# Reading a minibinder interface on an Anaerotignum serine protease

The starting design was an 85-residue minibinder against an S1C family serine protease from Anaerotignum, whose sequence here may represent just one domain. All structures and binding changes described were computed, not observed in experiments.

Target sequence: VAQDLLEDGTVTTPYIGIMGTSITSENVSLYKLPVGALIVEVTEGGPAAQAGIQAGDIITEFNGKTVMDMDSLSELVKETEIGQTVSVHIIRNGEKGMDLQLTIQDKNA

Starting binder: NDEDEEDDDEEELAEIARLIRKLLELIKDYKRNGNDEAIRKFLRSLSKSQIANIIIELYLKYRLENADSDVKLALKFLKAYLKSV

Modelled complex:
Amino acid sequence: VAQDLLEDGTVTTPYIGIMGTSITSENVSLYKLPVGALIVEVTEGGPAAQAGIQAGDIITEFNGKTVMDMDSLSELVKETEIGQTVSVHIIRNGEKGMDLQLTIQDKNA
Amino acid sequence: NDEDEEDDDEEELAEIARLIRKLLELIKDYKRNGNDEAIRKFLRSLSKSQIANIIIELYLKYRLENADSDVKLALKFLKAYLKSV
């Protein structure tokens, strides 16, 4: 049973404020892109926006671990704590990657 | 008629291109008549994999700031569709 209970604020949900799609091994072959999470939209004012993540970025590492798709990114986000600052590695414009610092927020806050 | 594995990739790219051309034609119709129903119906007809491939292809070809206004509008509809599902 899904328990997305948001009424009392005692349930915290780490989030980074992005919408994206997966770049899989099939896409790598077609486009010569890294495997990872392609960012399609960034929530204004959210953790990703504050970290400098932009639409078109590909997240390939999160908190020192490899991001292989959106599901793996989601799992890594769930493992963080509110207020934790993590390193996020992105590829932008097909260029050499860069590291950004992102502070986890509570989706319910 | 099966040559090798490279034919599969080429056919998949051709199908993605066809879907993008269809989407862009619907965008042009929308710009002329303001009716987005055909776009919404088209997007609902696509699999999750097809939607992902269209988005990836559009971002690959149009990552530059100067992307065509039709492509920008197509991406706007694709983003809205992703939020709705």

The binder's first helix leaned on target Leu30 and Tyr31. Its third helix ran past target Asn27, Tyr31 and Leu33 toward Val40, while residues near its C-terminus met target Met19, Val40 and Glu41.

Each step was compared with the reference, the best design up to that point. Residues below belong to the binder unless marked as the target's.

## Step 1: Leu60

With methionine in place of Leu60, predicted affinity was maintained, and the reference stayed. Both side chains, in the third helix, lay against target Tyr31 and Leu33, so one hydrophobic residue apparently substituted for another.

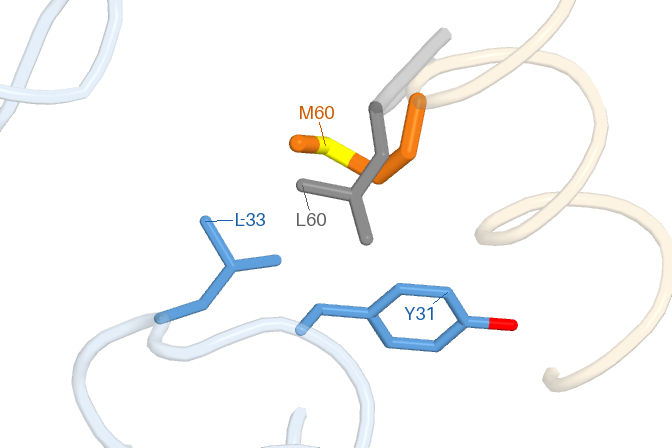
Methionine in place of Leu60 beside target Tyr31 and Leu33, with the old side chain gray, the new one orange and target residues blue. Dashes in these pictures mark polar contacts in a single prediction; the text counts only contacts that most of the models share.

## Step 2: Ala52

Following the introduction of serine in place of Ala52, the complex showed unchanged predicted binding. This third-helix alanine had only grazed target Thr21. Serine hydrogen-bonded to it, but Leu82 lost contact with target Met19, perhaps offsetting any benefit. The mutation was not kept.

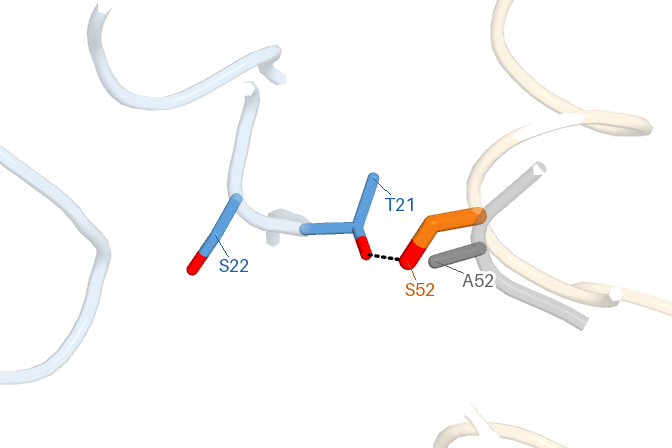
Serine in place of Ala52, with target Thr21 and Ser22.

## Step 3: Asp9, Ala52 and Ile56

When tryptophan in place of Asp9, isoleucine in place of Ala52 and valine in place of Ile56 entered together, predicted binding held steady, and the reference stayed. Asp9 had touched target Leu30, and Ile56 had rested against target Asn27, Tyr31 and Leu38. The variant could not be placed reliably, so the tie was weak evidence of tolerance.

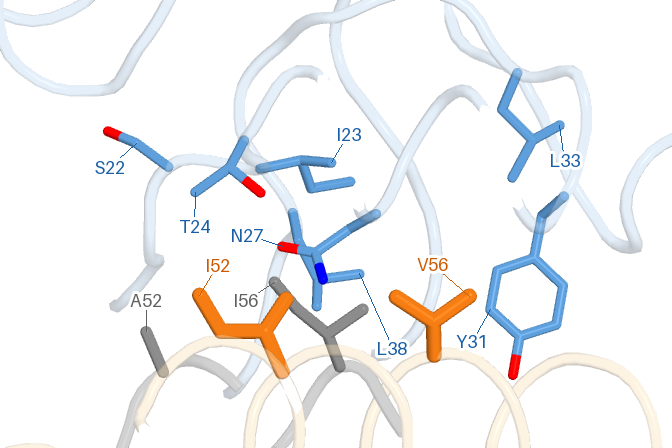
Valine in place of Ile56 and isoleucine in place of Ala52, with target residues including Ser22, Asn27, Tyr31 and Leu38.

## Step 4: Glu57, Leu60 and Lys83

Given alanine in place of Glu57, methionine in place of Leu60 and arginine in place of Lys83, the binder was expected to bind no differently. Ala57 still touched target Tyr31 but lacked glutamate's hydrogen bond, which therefore seemed dispensable. Met60 and Leu13 lost contact with that ring, while Arg83 preserved the salt bridge to target Glu41. None was kept.

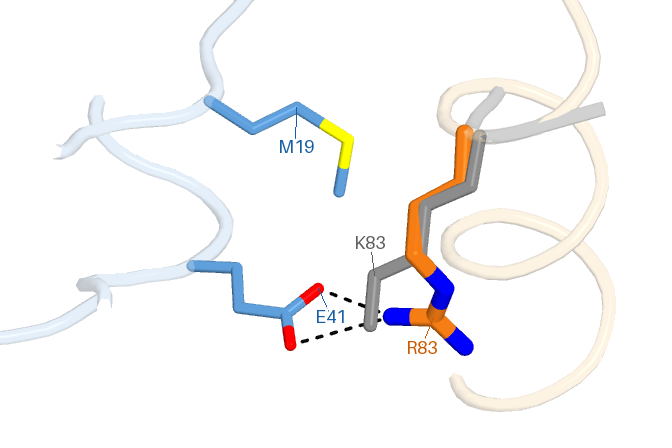
Arginine in place of Lys83, with target Met19 and Glu41.

## Step 5: Glu12

Leucine in place of Glu12 left the binder on par with the reference in predicted affinity, and was set aside. This first-helix glutamate had touched target Leu30 while sitting near the like charge of target Glu26. Leucine contacted both, but removing the apparent repulsion was not enough here.

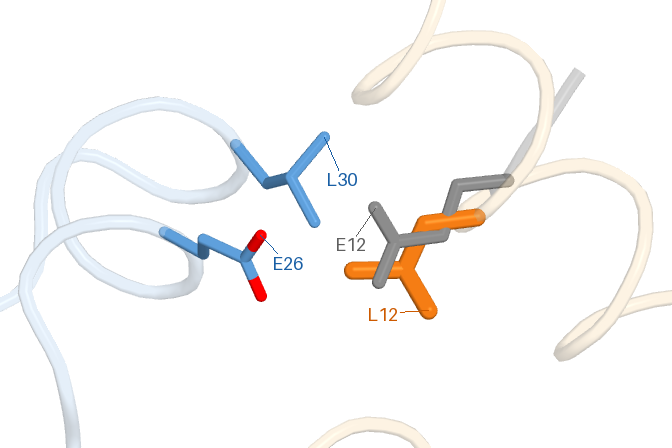
Leucine in place of Glu12, with target Glu26 and Leu30.

## Step 6: Leu13 and Leu82

Serine in place of Leu13 with tryptophan in place of Leu82 brought a predicted loss in affinity, and both were dropped. Leu13 had covered target Leu30 and Tyr31, and Leu82, in a loop, had met target Met19. Lost hydrophobic contact or added bulk could have been responsible, but no dependable pose emerged.

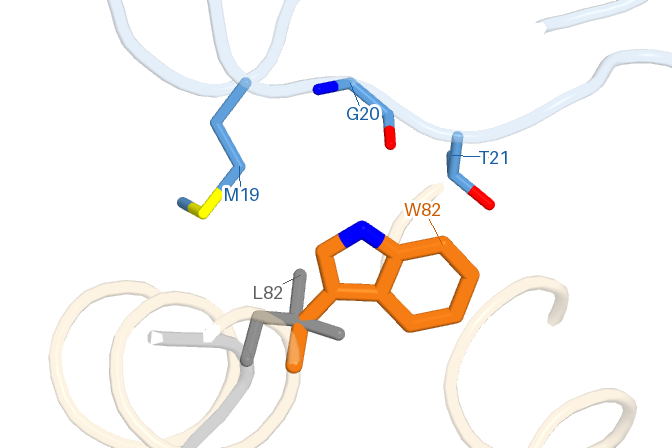
Tryptophan in place of Leu82, laid onto the earlier pose, with target Met19, Gly20 and Thr21.

## Step 7: Leu60

With glycine in place of Leu60, predicted affinity was maintained, and the reference stayed. Glycine has no side chain to offer target Tyr31 and Leu33, hinting that leucine contributed little, although the variant's placement was uncertain.

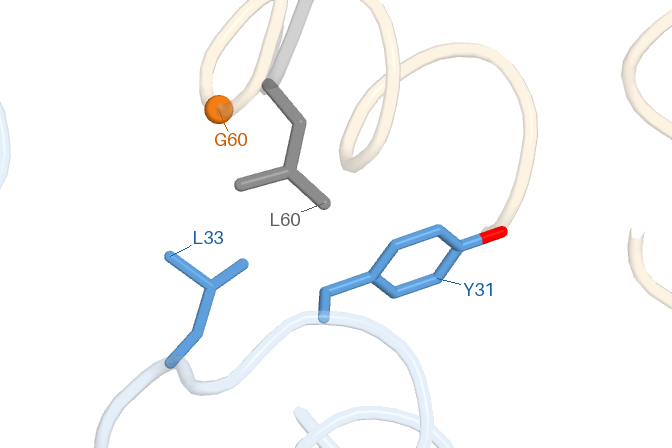
Glycine in place of Leu60, with target Tyr31 and Leu33.

## Step 8: Tyr59

Following the introduction of glutamate in place of Tyr59, the complex showed impaired predicted binding, so tyrosine stayed. From the third helix, it had lain against target Ala55 and Gly56 and hydrogen-bonded to the backbone of target Val40. A shorter, charged side chain probably could not do both jobs, though the new pose was unreliable.

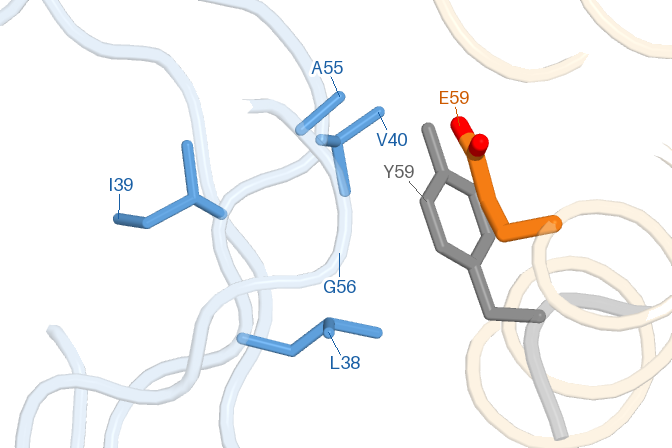
Glutamate in place of Tyr59, with target residues including Val40, Ala55 and Gly56.

## Step 9: Ser84

When alanine was introduced in place of Ser84, predicted binding improved greatly, and this became the reference. Serine, in the C-terminal strand, had made no consistent contact, and alanine only brushed target Ile18 and Met19.

The larger changes were nearby. Lys83 gave up target Met19 and Glu41 and formed a backbone hydrogen bond with target Gly20. Leu82 also reached that glycine, and Lys79 took over the salt bridge to target Glu41. Val85 now nestled among target Ile16, Ile18, Met70, Ser74 and Val77, its backbone bonded to target Gly17 and Ile18. Alanine may have helped the tail pair with the target's strand, much as a strand extends a sheet.

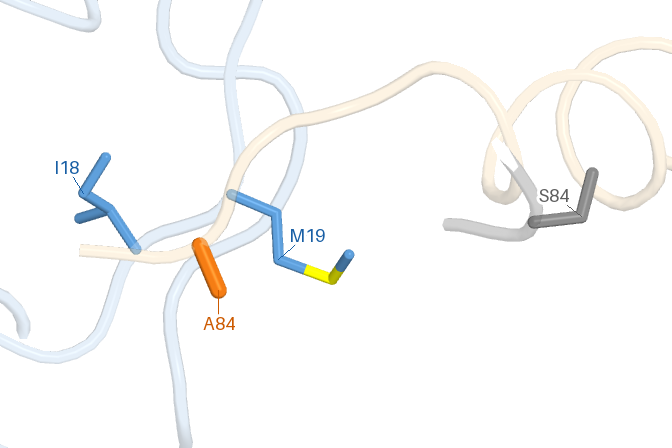
Alanine in place of Ser84, with the old binder laid onto the new pose beside target Ile18 and Met19.

## Step 10: Glu57, Lys79 and Val85

Given isoleucine in place of Glu57, tyrosine in place of Lys79 and tryptophan in place of Val85, the binder was expected to bind far worse. Glu57 had touched target Tyr31. Tyrosine could not replace the fourth-helix lysine's salt bridge, and tryptophan may have overfilled valine's pocket. Without a trustworthy pose the cause remained open, and all were discarded.

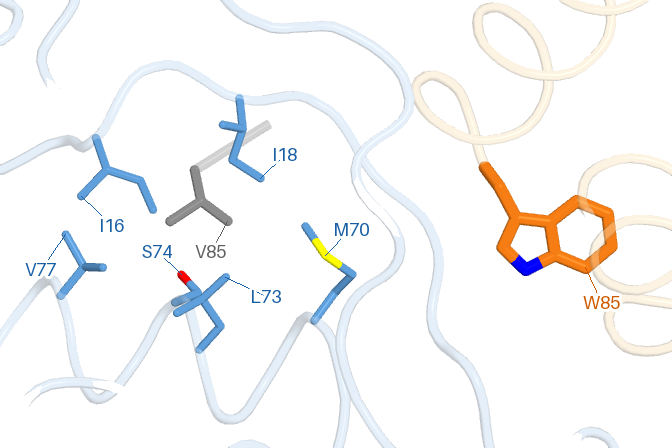
Tryptophan in place of Val85, laid onto the earlier pose, with target residues including Ile16, Ile18, Met70 and Val77.

## Step 11: Ile16, Glu57 and Val85

Serine in place of Ile16, aspartate in place of Glu57 and isoleucine in place of Val85 left the binder predicted to be far looser than the reference, which stayed. Binder Ile16 had skimmed target Tyr31, which Glu57 also contacted. Even slight extra bulk at 85 might have crowded the pocket, but the pose was uncertain and no mutation was isolated.

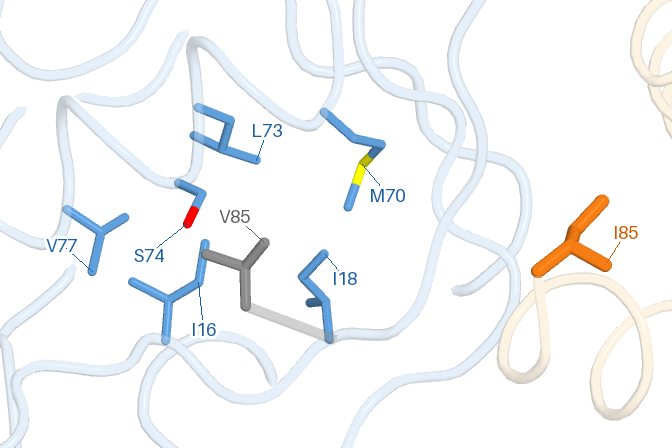
Isoleucine in place of Val85, laid onto the earlier pose, with target residues including Ile18, Met70 and Val77.

## Step 12: Asp9, Leu60 and Val85

Glutamine in place of Asp9, phenylalanine in place of Leu60 and leucine in place of Val85 brought a large predicted loss in affinity and were dropped. Gln9 only grazed target Ser29 and Leu30, and Phe60 still met target Leu33. Leu85 made no lasting contact, Leu82 left target Gly20 and Val40, and Lys79 lost its salt bridge, suggesting that the tail had slipped.

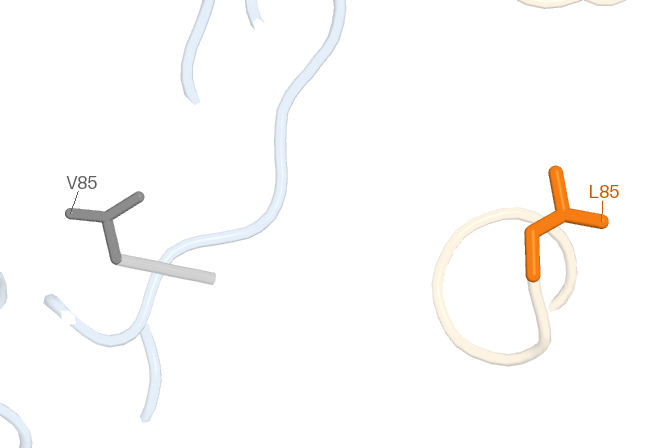
Leucine in place of Val85, with the old binder laid onto the new pose and no target residue close enough to draw.

## Step 13: Glu12 and Ser49

With leucine in place of Glu12 and arginine in place of Ser49, predicted affinity increased, making this the reference. Leu12 kept contact with target Leu30 and added target Glu26. That glutamate, scarcely reached by serine from the third helix, now formed a salt bridge with Arg49. Since Leu12 alone had been neutral in an earlier design, the charge pairing was a plausible cause, though arginine was never tried alone.

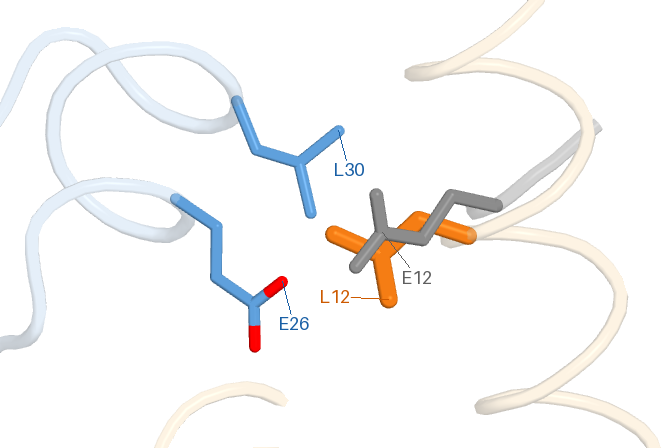
Leucine in place of Glu12, with target Glu26 and Leu30.

## Step 14: Leu12 and Ala52

Following the introduction of arginine in place of Leu12 and valine in place of Ala52, the complex showed greatly impaired predicted binding, and neither was kept. Despite its complementary charge, Arg12 lost target Glu26 and touched only target Leu30. Val52 pressed against target Thr21, while Tyr59 lost contact with target Val40 and Leu60 with target Leu33. The third helix may have shifted.

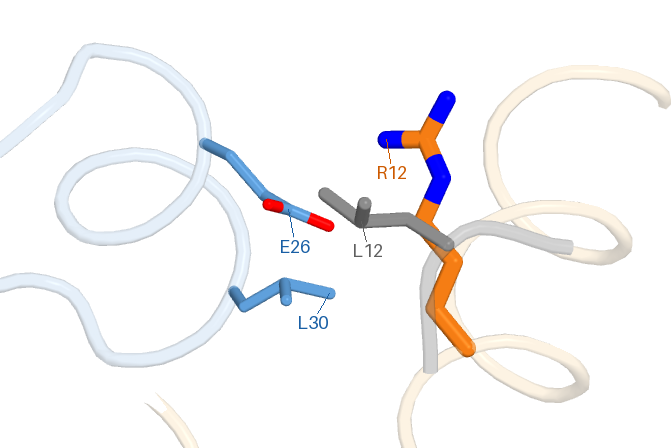
Arginine in place of Leu12, with target Glu26 and Leu30.

## Step 15: Leu82 and Val85

When serine in place of Leu82 and leucine in place of Val85 were introduced, predicted binding declined, and the reference stayed. Ser82 retained target Met19 but lost target Gly20 and Val40. This time Leu85 occupied the pocket with backbone pairing intact, touching target Leu73 while losing side-chain contact with target Ile16 and Val77. Leucine could evidently fit, and either mutation might explain the decline.

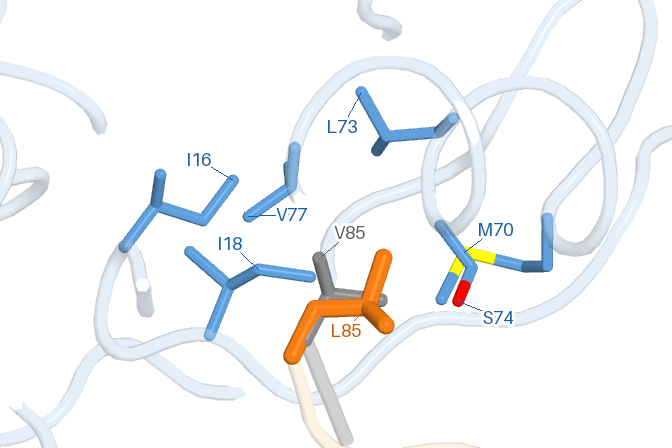
Leucine in place of Val85, with target residues including Ile18, Met70, Leu73 and Ser74.

## Step 16: Leu13, Ala52 and Asn53

Given phenylalanine in place of Leu13, phenylalanine in place of Ala52 and tyrosine in place of Asn53, the binder was expected to bind worse. Phe13 still touched target Leu30, and Phe52 reached target Thr21 and Asn27. Tyr53 bonded to the backbone of target Asn27 and lay against target Leu30 and Tyr31. However, Leu12's contact and Arg49's salt bridge with target Glu26 disappeared, possibly displaced by the rings. All were discarded.

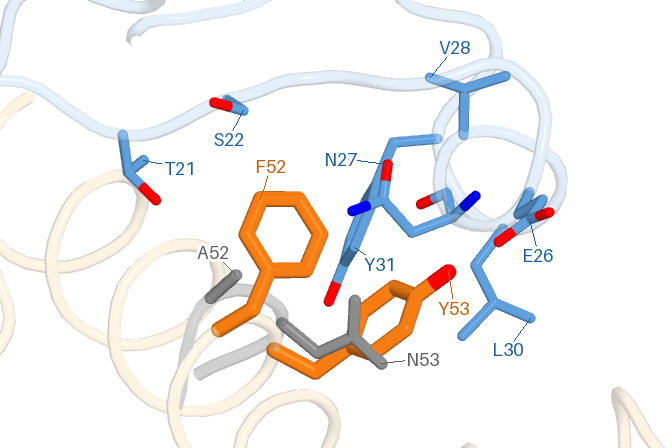
Tyrosine in place of Asn53 and phenylalanine in place of Ala52, with target residues including Thr21, Glu26, Asn27 and Tyr31.

## Step 17: Glu11, Ala52 and Lys83

Alanine in place of Glu11, arginine in place of Ala52 and histidine in place of Lys83 left the binder predicted to be tighter than the reference, which it replaced. Position 11 made no persistent contact either way. Arg52 stretched along target Ser22 and Thr24. His83 kept the backbone bond to target Gly20 and contact with target Met70, and touched target Asp71 without lysine's salt bridge. Arginine's reach may have helped, but the contacts did not settle the credit.

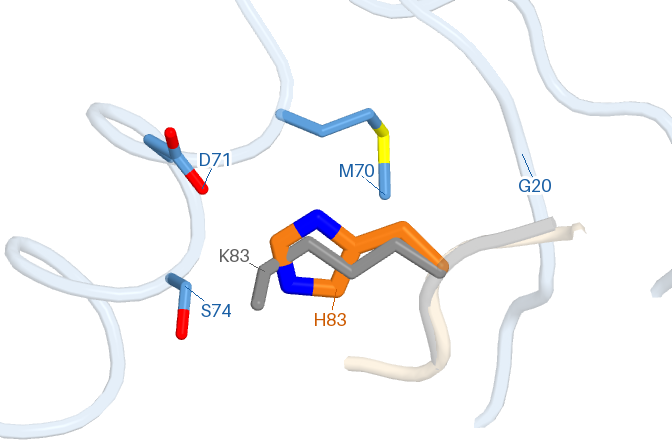
Histidine in place of Lys83, with target Gly20, Met70, Asp71 and Ser74.

## Step 18: Glu57 and Lys79

Histidine in place of Glu57 with arginine in place of Lys79 brought no change in predicted affinity, and the reference stayed. His57 preserved the hydrogen bond to target Tyr31, and Arg79 kept the salt bridge to target Glu41 while adding contact with target Met19. Both apparently did their predecessors' jobs.

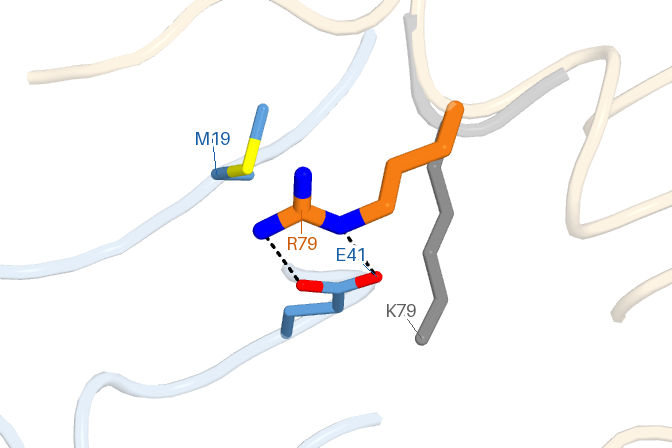
Arginine in place of Lys79, with target Met19 and Glu41.

## What this target wants from a binder

The best design came from step 17 and carried Ala11, Leu12, Arg49, Arg52, His83 and Ala84. Its interface was modelled confidently, and its predicted binding far exceeded that of the start.

Final binder: NDEDEEDDDEALLAEIARLIRKLLELIKDYKRNGNDEAIRKFLRSLSKRQIRNIIIELYLKYRLENADSDVKLALKFLKAYLHAV

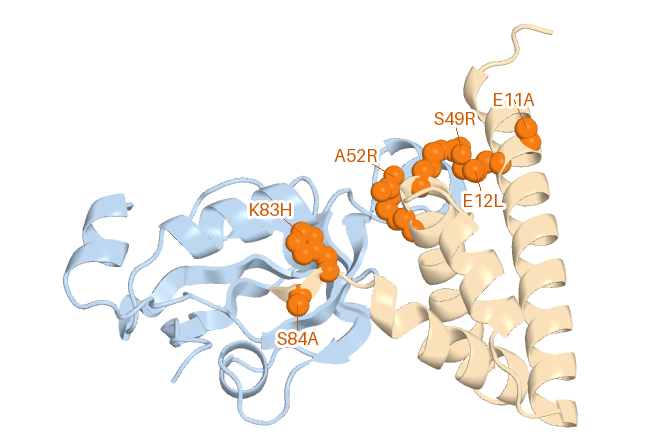
The final complex, with the target pale blue, the binder pale orange and side chains that differ from the start as orange spheres.

The predictions favored a C-terminal strand paired with target Gly17, Ile18 and Gly20, with alanine at 84, the only gain traced to a single mutation. They favored valine at 85 in the hydrophobic pocket and leucine at 82 against target Met19 and Val40. Every variant altering either position fared worse, though always alongside other mutations.

Elsewhere, the favored design combined Tyr59 near target Ala55 and Gly56, hydrophobic residues at 12, 13 and 56 along the target's Glu26 to Tyr31 stretch, and Arg52 over target Ser22 and Thr24. Positive side chains at 49 and 79 faced target Glu26 and Glu41, while positions 57 and 60 appeared more forgiving.

The predictions argued against glutamate at 59 and, less directly, against larger residues at 85, arginine at 12 with valine at 52, and aromatic crowding around 52 and 53. New local contacts did not appear to compensate when established ones were lost.